# Nanobody mutations against 6-carboxy-5,6,7,8-tetrahydropterin synthase

The target is 6-carboxy-5,6,7,8-tetrahydropterin synthase from an Acidobacteriota bacterium.

Target sequence: MTWTLRKTFRFEAAHHLPQHQGKCRRVRGHSWVAAVEVAGRVLQTEGAAIDMVRDYGDLDGVVDPLVEQYLDHYDLNETTALPNPTSEAIARWLFDRLDGLLPGLVSVTIQETCTSACRYARD

Starting nanobody, numbered sequentially along the chain: QVQLQESGGGLVQAGGSLRLSCAASGGSYTINSRGWFRQAPGKEREFVAASSRKRDRTYYADSVRGRFTISRDNAKNTVYLEMNSLKPEDTAVYYCAALVYLYGGRPADSFTYFWGQGTQVTVSS

Structure prediction before any mutation:
Amino acid sequence: MTWTLRKTFRFEAAHHLPQHQGKCRRVRGHSWVAAVEVAGRVLQTEGAAIDMVRDYGDLDGVVDPLVEQYLDHYDLNETTALPNPTSEAIARWLFDRLDGLLPGLVSVTIQETCTSACRYARD
Amino acid sequence: QVQLQESGGGLVQAGGSLRLSCAASGGSYTINSRGWFRQAPGKEREFVAASSRKRDRTYYADSVRGRFTISRDNAKNTVYLEMNSLKPEDTAVYYCAALVYLYGGRPADSFTYFWGQGTQVTVSS
């Protein structure tokens, strides 16, 4: 059994998919949501964080600077250098940069529209 | 390219204070976000504090909020961590970390944090 903490980070960014057919080849902007999940099997037994896997402050402090510098109000094709910045590629891109900074990182989910999202996860 | 040099670590008694500094050098990069992580023996590296220039925000782990203060001197390209009311639990190697960007906000091809060498902080009972 595990606990999973989830926090969302919103950003506004443009992208295009050069190898896609149709309208996706054009530069388009979206309101994106990144959801970051960290997990643990043990609650803290003492101190100010008693009964917590971890506090939310470190999720903000680790994730927000990356979102601010690379994603929010940028063209993702340029700032991520991804050849095709799909939701899948962006999810992996962010996961890889958070891995090693957030102990217990399980997944990154990128939501491109209000009805669709891609989750990149550790098994 | 980017070089980060921490200083100010040392041995201090519980309840005491230290100020850590992290000076950045290495030429043509603009650093947008800087922070501090720490690693105690037998534990995973953990977030301590960060400062972002773009949104002018500061972030703290709950374990240090109210005791530690991060600040910047952009003219000296330096970030500071003022540590007050130190506890033995604060004993760790403290690492400075930076996110940089180049040329109109685009990151270099190597998209990663740049890390300092670390400075030891030891808080005795």

Every structure and binding effect here, however plausible, is a computed prediction and has not been measured.

## S52L and R106P

Are S52L and R106P deleterious to binding? Yes, they are predicted to be, so the starting nanobody remains the template, the best design so far. In CDR2, Ser52 hydrogen-bonds to the target's Glu68, whereas leucine only rests against it and neighboring Asp64 and Pro65. The binder's Arg57 also loses its salt bridge to target Asp64. CDR3 position 106 makes no lasting contact either way, and the trial cannot separate the two mutations.

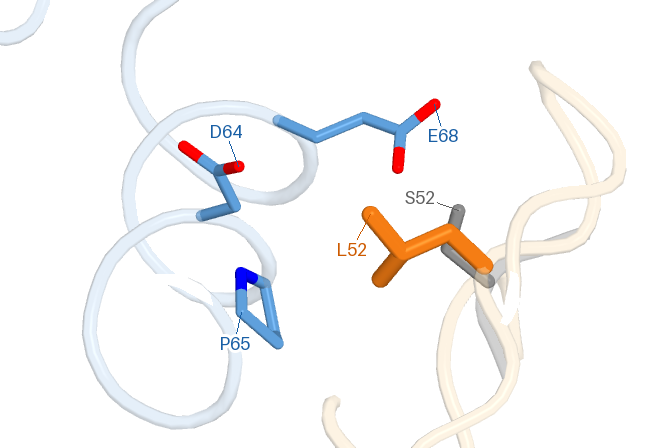
S52L beside target Asp64, Pro65 and Glu68, with the old side chain gray, the new one orange and target residues blue. Here and below, any dashes link polar atoms that lie close in one sampled model; the discussion ignores those that don't recur across predictions.

## Y59K and L99S

Would the Y59K, L99S variant outcompete the template? No, it is predicted to lose badly, with no reliable binding pose. Tyr59 in CDR2 lies against the target's helical Asp60, Gly61 and Asp64, hydrogen-bonding to the last. Leu99 in CDR3 covers target Pro65, Leu66 and Gln69. Lysine lacks the flat ring and serine the nonpolar bulk, so either could be responsible.

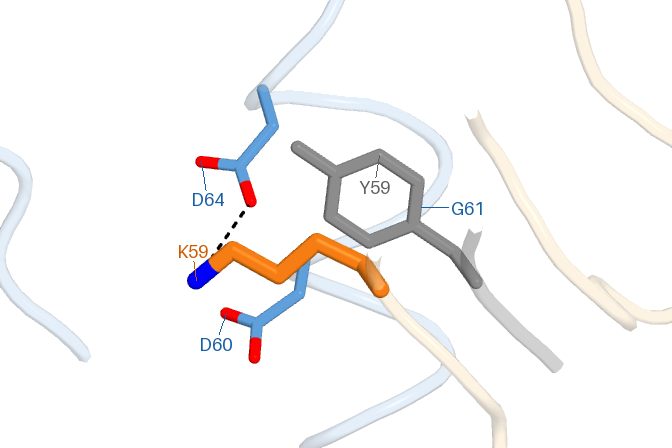
Y59K with target Asp60, Gly61 and Asp64.

## R57M and Y59K

Do R57M and Y59K increase binding, decrease it or leave it unchanged? Predicted binding decreases sharply, and the pose is again uncertain. Methionine cannot keep the salt bridge from CDR2's Arg57 to target Asp64. Lysine at 59 might seem suited to the target's aspartates, but charge does not appear to compensate for these losses.

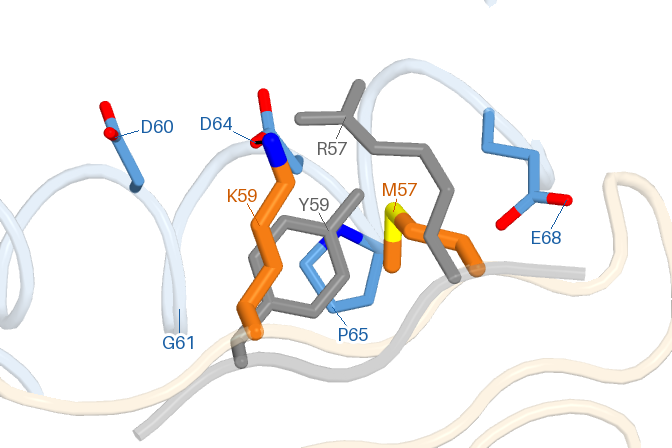
R57M and Y59K near target Asp60, Gly61, Asp64, Pro65 and Glu68.

## Y101M and L102I

Do Y101M and L102I sacrifice binding strength? No, predicted strength improves, and this variant becomes the template. In CDR3, Tyr101 touches only the target's Gln69, while flexible methionine also reaches Tyr70. Position 102 has no steady partner before or after, and the binder's Arg55 gains a salt bridge to target Glu68. The added contacts may explain the gain, though neither mutation is tested alone.

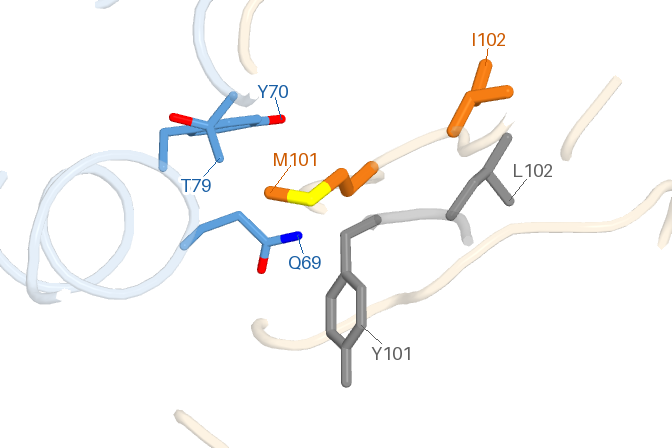
Y101M and L102I with target Gln69, Tyr70 and Thr79.

## N32D and Y113F

Is there any binding benefit from N32D and Y113F? None; the pair is a large predicted liability and yields no trustworthy pose. Asn32 in CDR1 hydrogen-bonds to target Gln69, and aspartate would put a negative charge near target Glu68. Tyr113 in CDR3 leans on target Leu101, and phenylalanine keeps its ring but drops the hydroxyl. Charge repulsion is one possible cause.

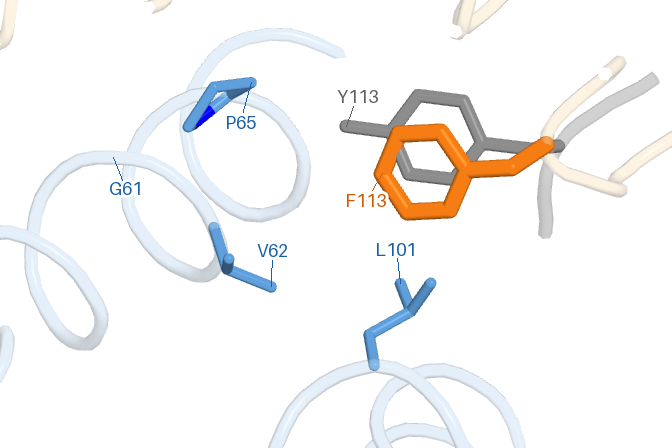
Y113F near target Gly61, Val62, Pro65 and Leu101.

## Y59T and L99S

How does the Y59T, L99S variant bind compared with the template? Far more weakly, by prediction, with no convincing placement. The template's Tyr59 covers target Asp60, Gly61 and Asp64 and now hydrogen-bonds to Glu68. Threonine is probably too short for that span, while serine again removes Leu99's cover over target Pro65 and Leu66.

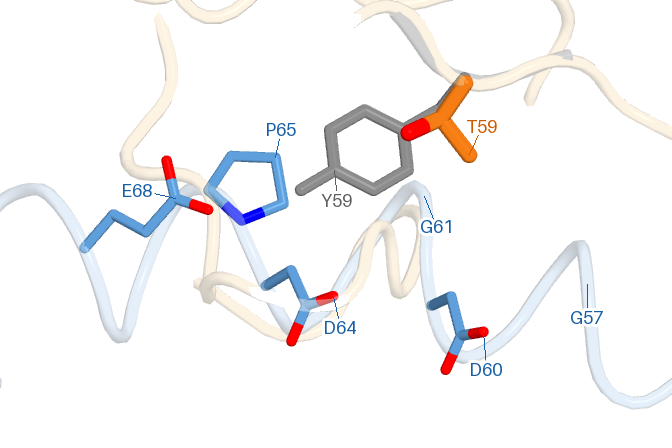
Y59T, overlaid on the earlier design's pose, with target Gly57, Asp60, Gly61, Asp64, Pro65 and Glu68.

## Y59R and T112Q

Are Y59R and T112Q deleterious to binding? Yes, severely so in the prediction, which finds no dependable pose. Glutamine lengthens CDR3's Thr112, which sits against target Leu66 and Arg97. Arginine, like lysine, trades Tyr59's ring for a positive charge. The recurring losses cast suspicion on position 59, although glutamine may contribute.

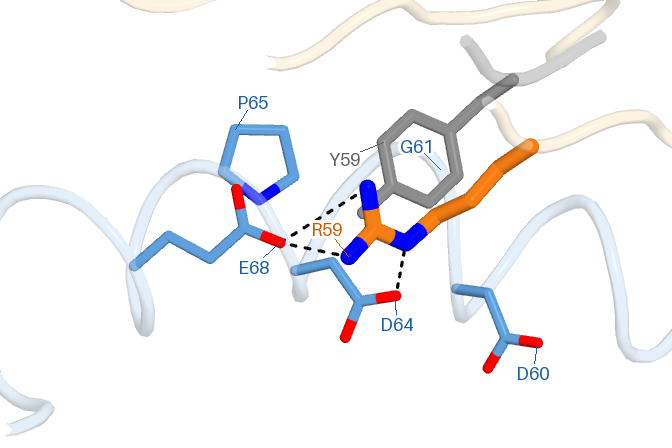
Y59R with target Asp60, Gly61, Asp64, Pro65 and Glu68.

## S33V and T112G

Would the S33V, T112G variant outcompete the template? Yes, it is expected to, and it becomes the new template. In CDR1, Ser33 only grazes target Pro65 and Gln69, whereas valine settles against the nonpolar proline ring. Glycine gives up Thr112's contacts with target Leu66 and Arg97 but gains a backbone hydrogen bond to Tyr70. Together these changes seem to outweigh the polar links that the binder's Arg55 and Tyr59 lose to target Glu68.

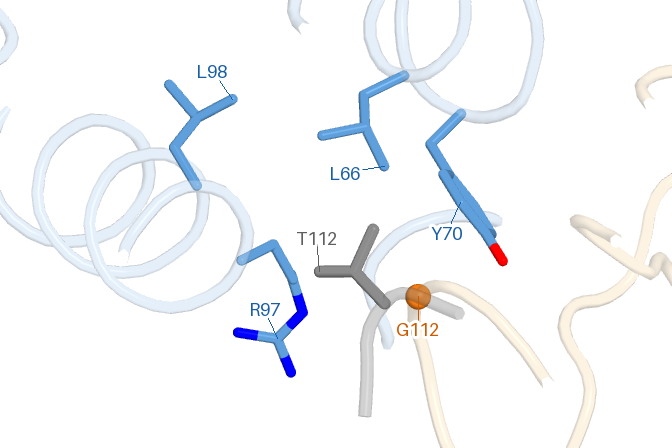
T112G among target Leu66, Tyr70, Arg97 and Leu98.

## S52M and P107S

Do S52M and P107S raise binding, lower it or leave it unchanged? Predicted binding is about unchanged, and the template stays. Methionine replaces Ser52's hydrogen bond to target Glu68 with simple contact, while the binder's Arg55 regains its salt bridge there, perhaps compensating. That hydrogen bond therefore looks dispensable. CDR3 position 107 holds no steady contact as either residue.

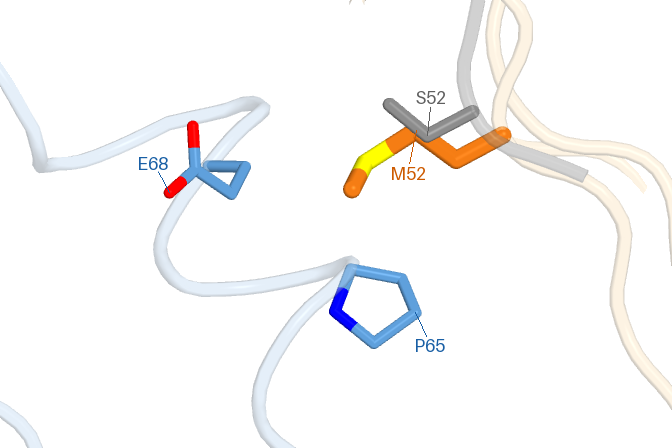
S52M beside target Pro65 and Glu68.

## V33I and R55A

Do V33I and R55A sacrifice binding strength? No, predicted strength is roughly preserved, though neither is carried forward. Isoleucine loses Val33's contact with target Pro65, and alanine removes CDR2 Arg55's contact with Glu68 and salt bridge to Asp72. The binder's Arg34 steps in, touching target Pro65 and pairing with Glu68, which may offset the losses.

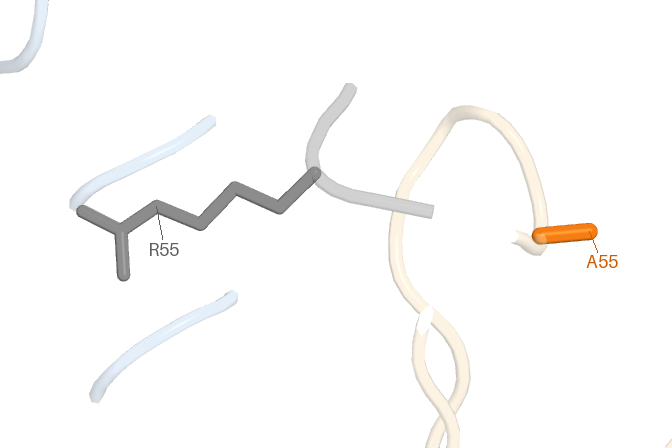
R55A, with the old binder overlaid on the new pose and no target residue close enough to draw.

## R55H and L99F

Is there any binding benefit from R55H and L99F? None; predicted binding is far worse, and the pose shifts. Histidine loses Arg55's contacts with target Glu68 and Asp72. Phenylalanine at 99 still meets target Pro65 and Leu66 but no longer Gln69. Since the variant with alanine at 55 holds up, the bulky ring at 99 is the likelier cause.

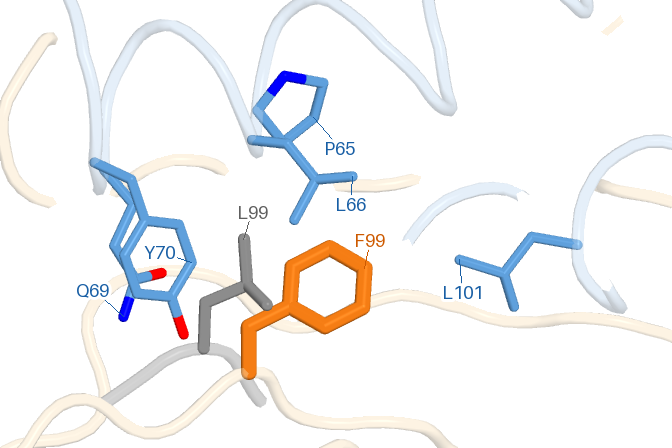
L99F with target Pro65, Leu66, Gln69, Tyr70 and Leu101.

## V100P and G112P

How does the V100P, G112P variant bind compared with the template? About equally well in the model, so the template stands. Proline keeps CDR3 Val100's backbone hydrogen bond to target Tyr70 and adds one to Gln69. At 112, it exchanges glycine's bond to target Tyr70 for contact with Leu66, Arg97 and Leu101. The binder's Phe111 loses target Tyr70, Thr80 and Ala81, so gains and losses may cancel.

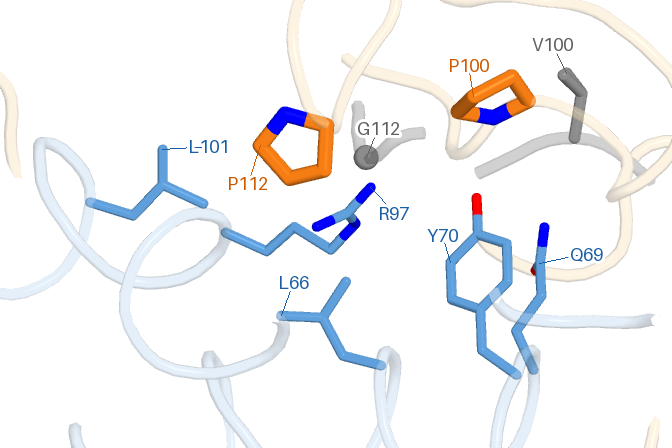
V100P and G112P with target Leu66, Gln69, Tyr70, Arg97 and Leu101.

## M101E and F111Y

Are M101E and F111Y deleterious to binding? No, they are predicted to be advantageous, and both enter the template. Glutamate trades Met101's contacts with target Gln69, Tyr70 and Tyr74 for a hydrogen bond to Gln69. Tyrosine at CDR3 position 111 stays against target Tyr70 and Thr79, leaves Thr80, Ala81 and Trp93, and gains a backbone hydrogen bond with Arg97. The binder's Asn32 also bonds to target Glu68. Well-placed polar links may be worth more here than broad contact.

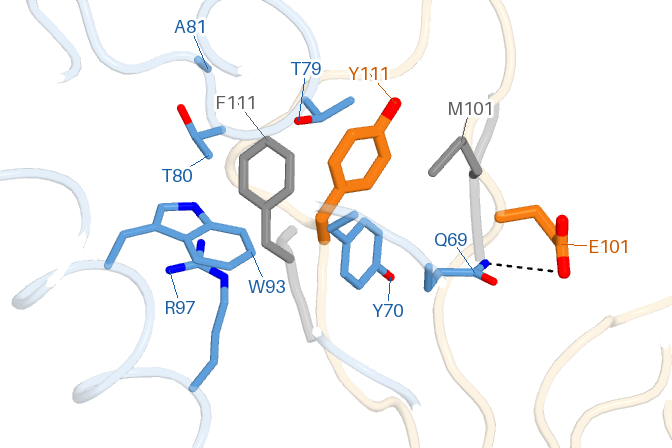
M101E and F111Y with target Gln69, Tyr70, Thr79, Thr80, Ala81, Trp93 and Arg97.

## R34M and V100I

Would the R34M, V100I variant outcompete the template? Plausibly not; the predictions look evenly matched, and the template is kept. CDR1 position 34 has no steady partner as arginine or methionine. Isoleucine retains Val100's backbone hydrogen bonds to target Gln69 and Tyr70, which suggests the side chain matters little.

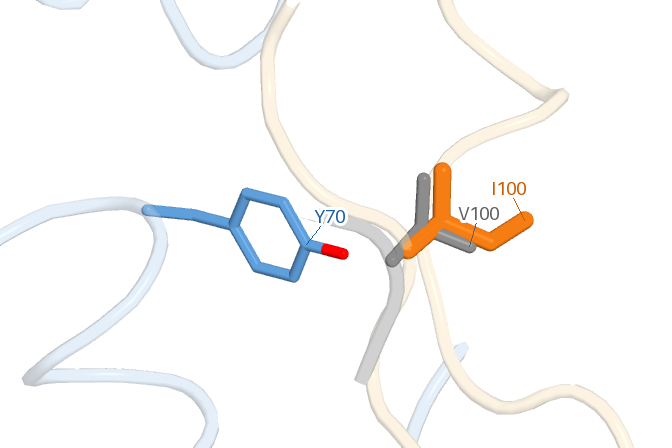
V100I beside target Tyr70.

## L99F and Y113L

Do L99F and Y113L increase binding, decrease it or leave it unchanged? Predicted binding falls steeply. Phenylalanine keeps Leu99's contacts with target Leu66, Gln69 and Tyr70 but loses Pro65. Leucine at 113 keeps target Leu101 but loses Leu66. The binder's Asn32 hydrogen bonds and Arg57 salt bridge also disappear, hinting at a poorer fit along the target helix.

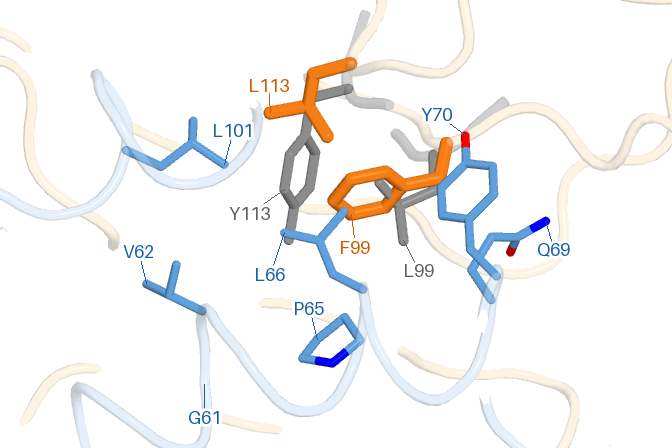
L99F and Y113L with target Gly61, Val62, Pro65, Leu66, Gln69, Tyr70 and Leu101.

## L99F and D109T

Do L99F and D109T sacrifice binding strength? Yes, predicted strength drops greatly, and no credible pose emerges. Asp109 in CDR3 merely brushes target Ala81 and Arg97, whereas Leu99 is central. Phenylalanine at 99 has now fared badly with different companion mutations, suggesting that the surface around target Pro65 and Leu66 suits leucine's shape better.

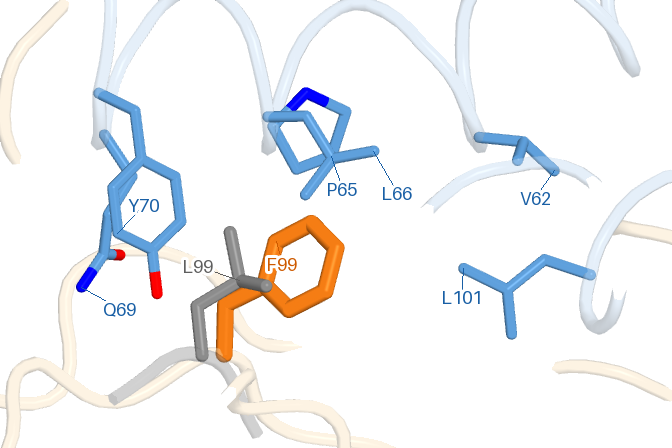
L99F with target Val62, Pro65, Leu66, Gln69, Tyr70 and Leu101.

## Y59H and V100I

Is there any binding benefit from Y59H and V100I? None; they are a predicted liability, and the template stays. Histidine keeps Tyr59's contacts with target Asp60 and Gly61 but falls short of Asp64 and Pro65. The binder's Glu101 also loses its bond to target Gln69. Isoleucine at 100 keeps its backbone bonds and is tolerated alongside R34M, so the smaller ring at 59 probably explains the decline.

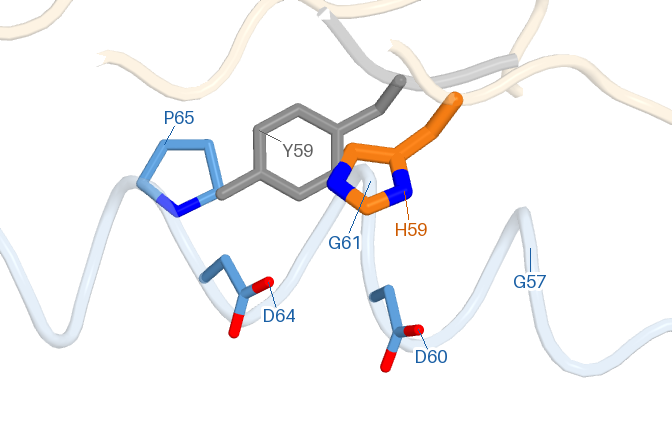
Y59H with target Gly57, Asp60, Gly61, Asp64 and Pro65.

## What the predictions favor

The best design carries S33V, Y101E (by way of methionine), L102I, F111Y and T112G. It has a confidently modelled interface and is predicted to bind far better than the starting nanobody.

Final sequence: QVQLQESGGGLVQAGGSLRLSCAASGGSYTINVRGWFRQAPGKEREFVAASSRKRDRTYYADSVRGRFTISRDNAKNTVYLEMNSLKPEDTAVYYCAALVEIYGGRPADSYGYFWGQGTQVTVSS

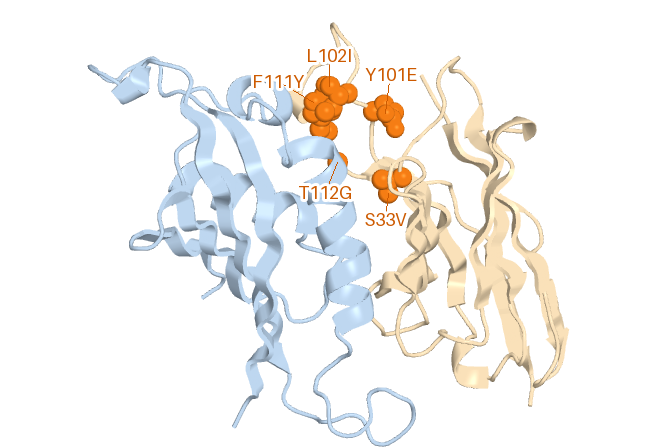
The final complex, with the target pale blue, the binder pale orange and side chains that differ from the start as orange spheres.

The predictions favor a binder that lies closely along the target's helical stretch from Asp60 to Tyr70. Binder positions 59 and 99 appear to carry the interface, with tyrosine's long ring over target Gly61 and leucine against Pro65 and Leu66. The binder's Phe37, Phe47, Tyr113 and Trp115 cover the nonpolar patch at target Val62 and Leu101.

Around this core, the favored design has valine at 33, isoleucine at 102, tyrosine at 111 and glycine at 112. Its Asn32 and Glu101 hydrogen-bond to target Gln69, and Arg57 pairs with target Asp64. Binder position 100 works through its backbone and tolerates valine, isoleucine or proline.

The predictions argue against shorter or positively charged residues at binder position 59, and against serine or phenylalanine at 99. Changes at 32, 57 and 113 also warrant caution, though less certainly, since every mutation is tested as part of a pair.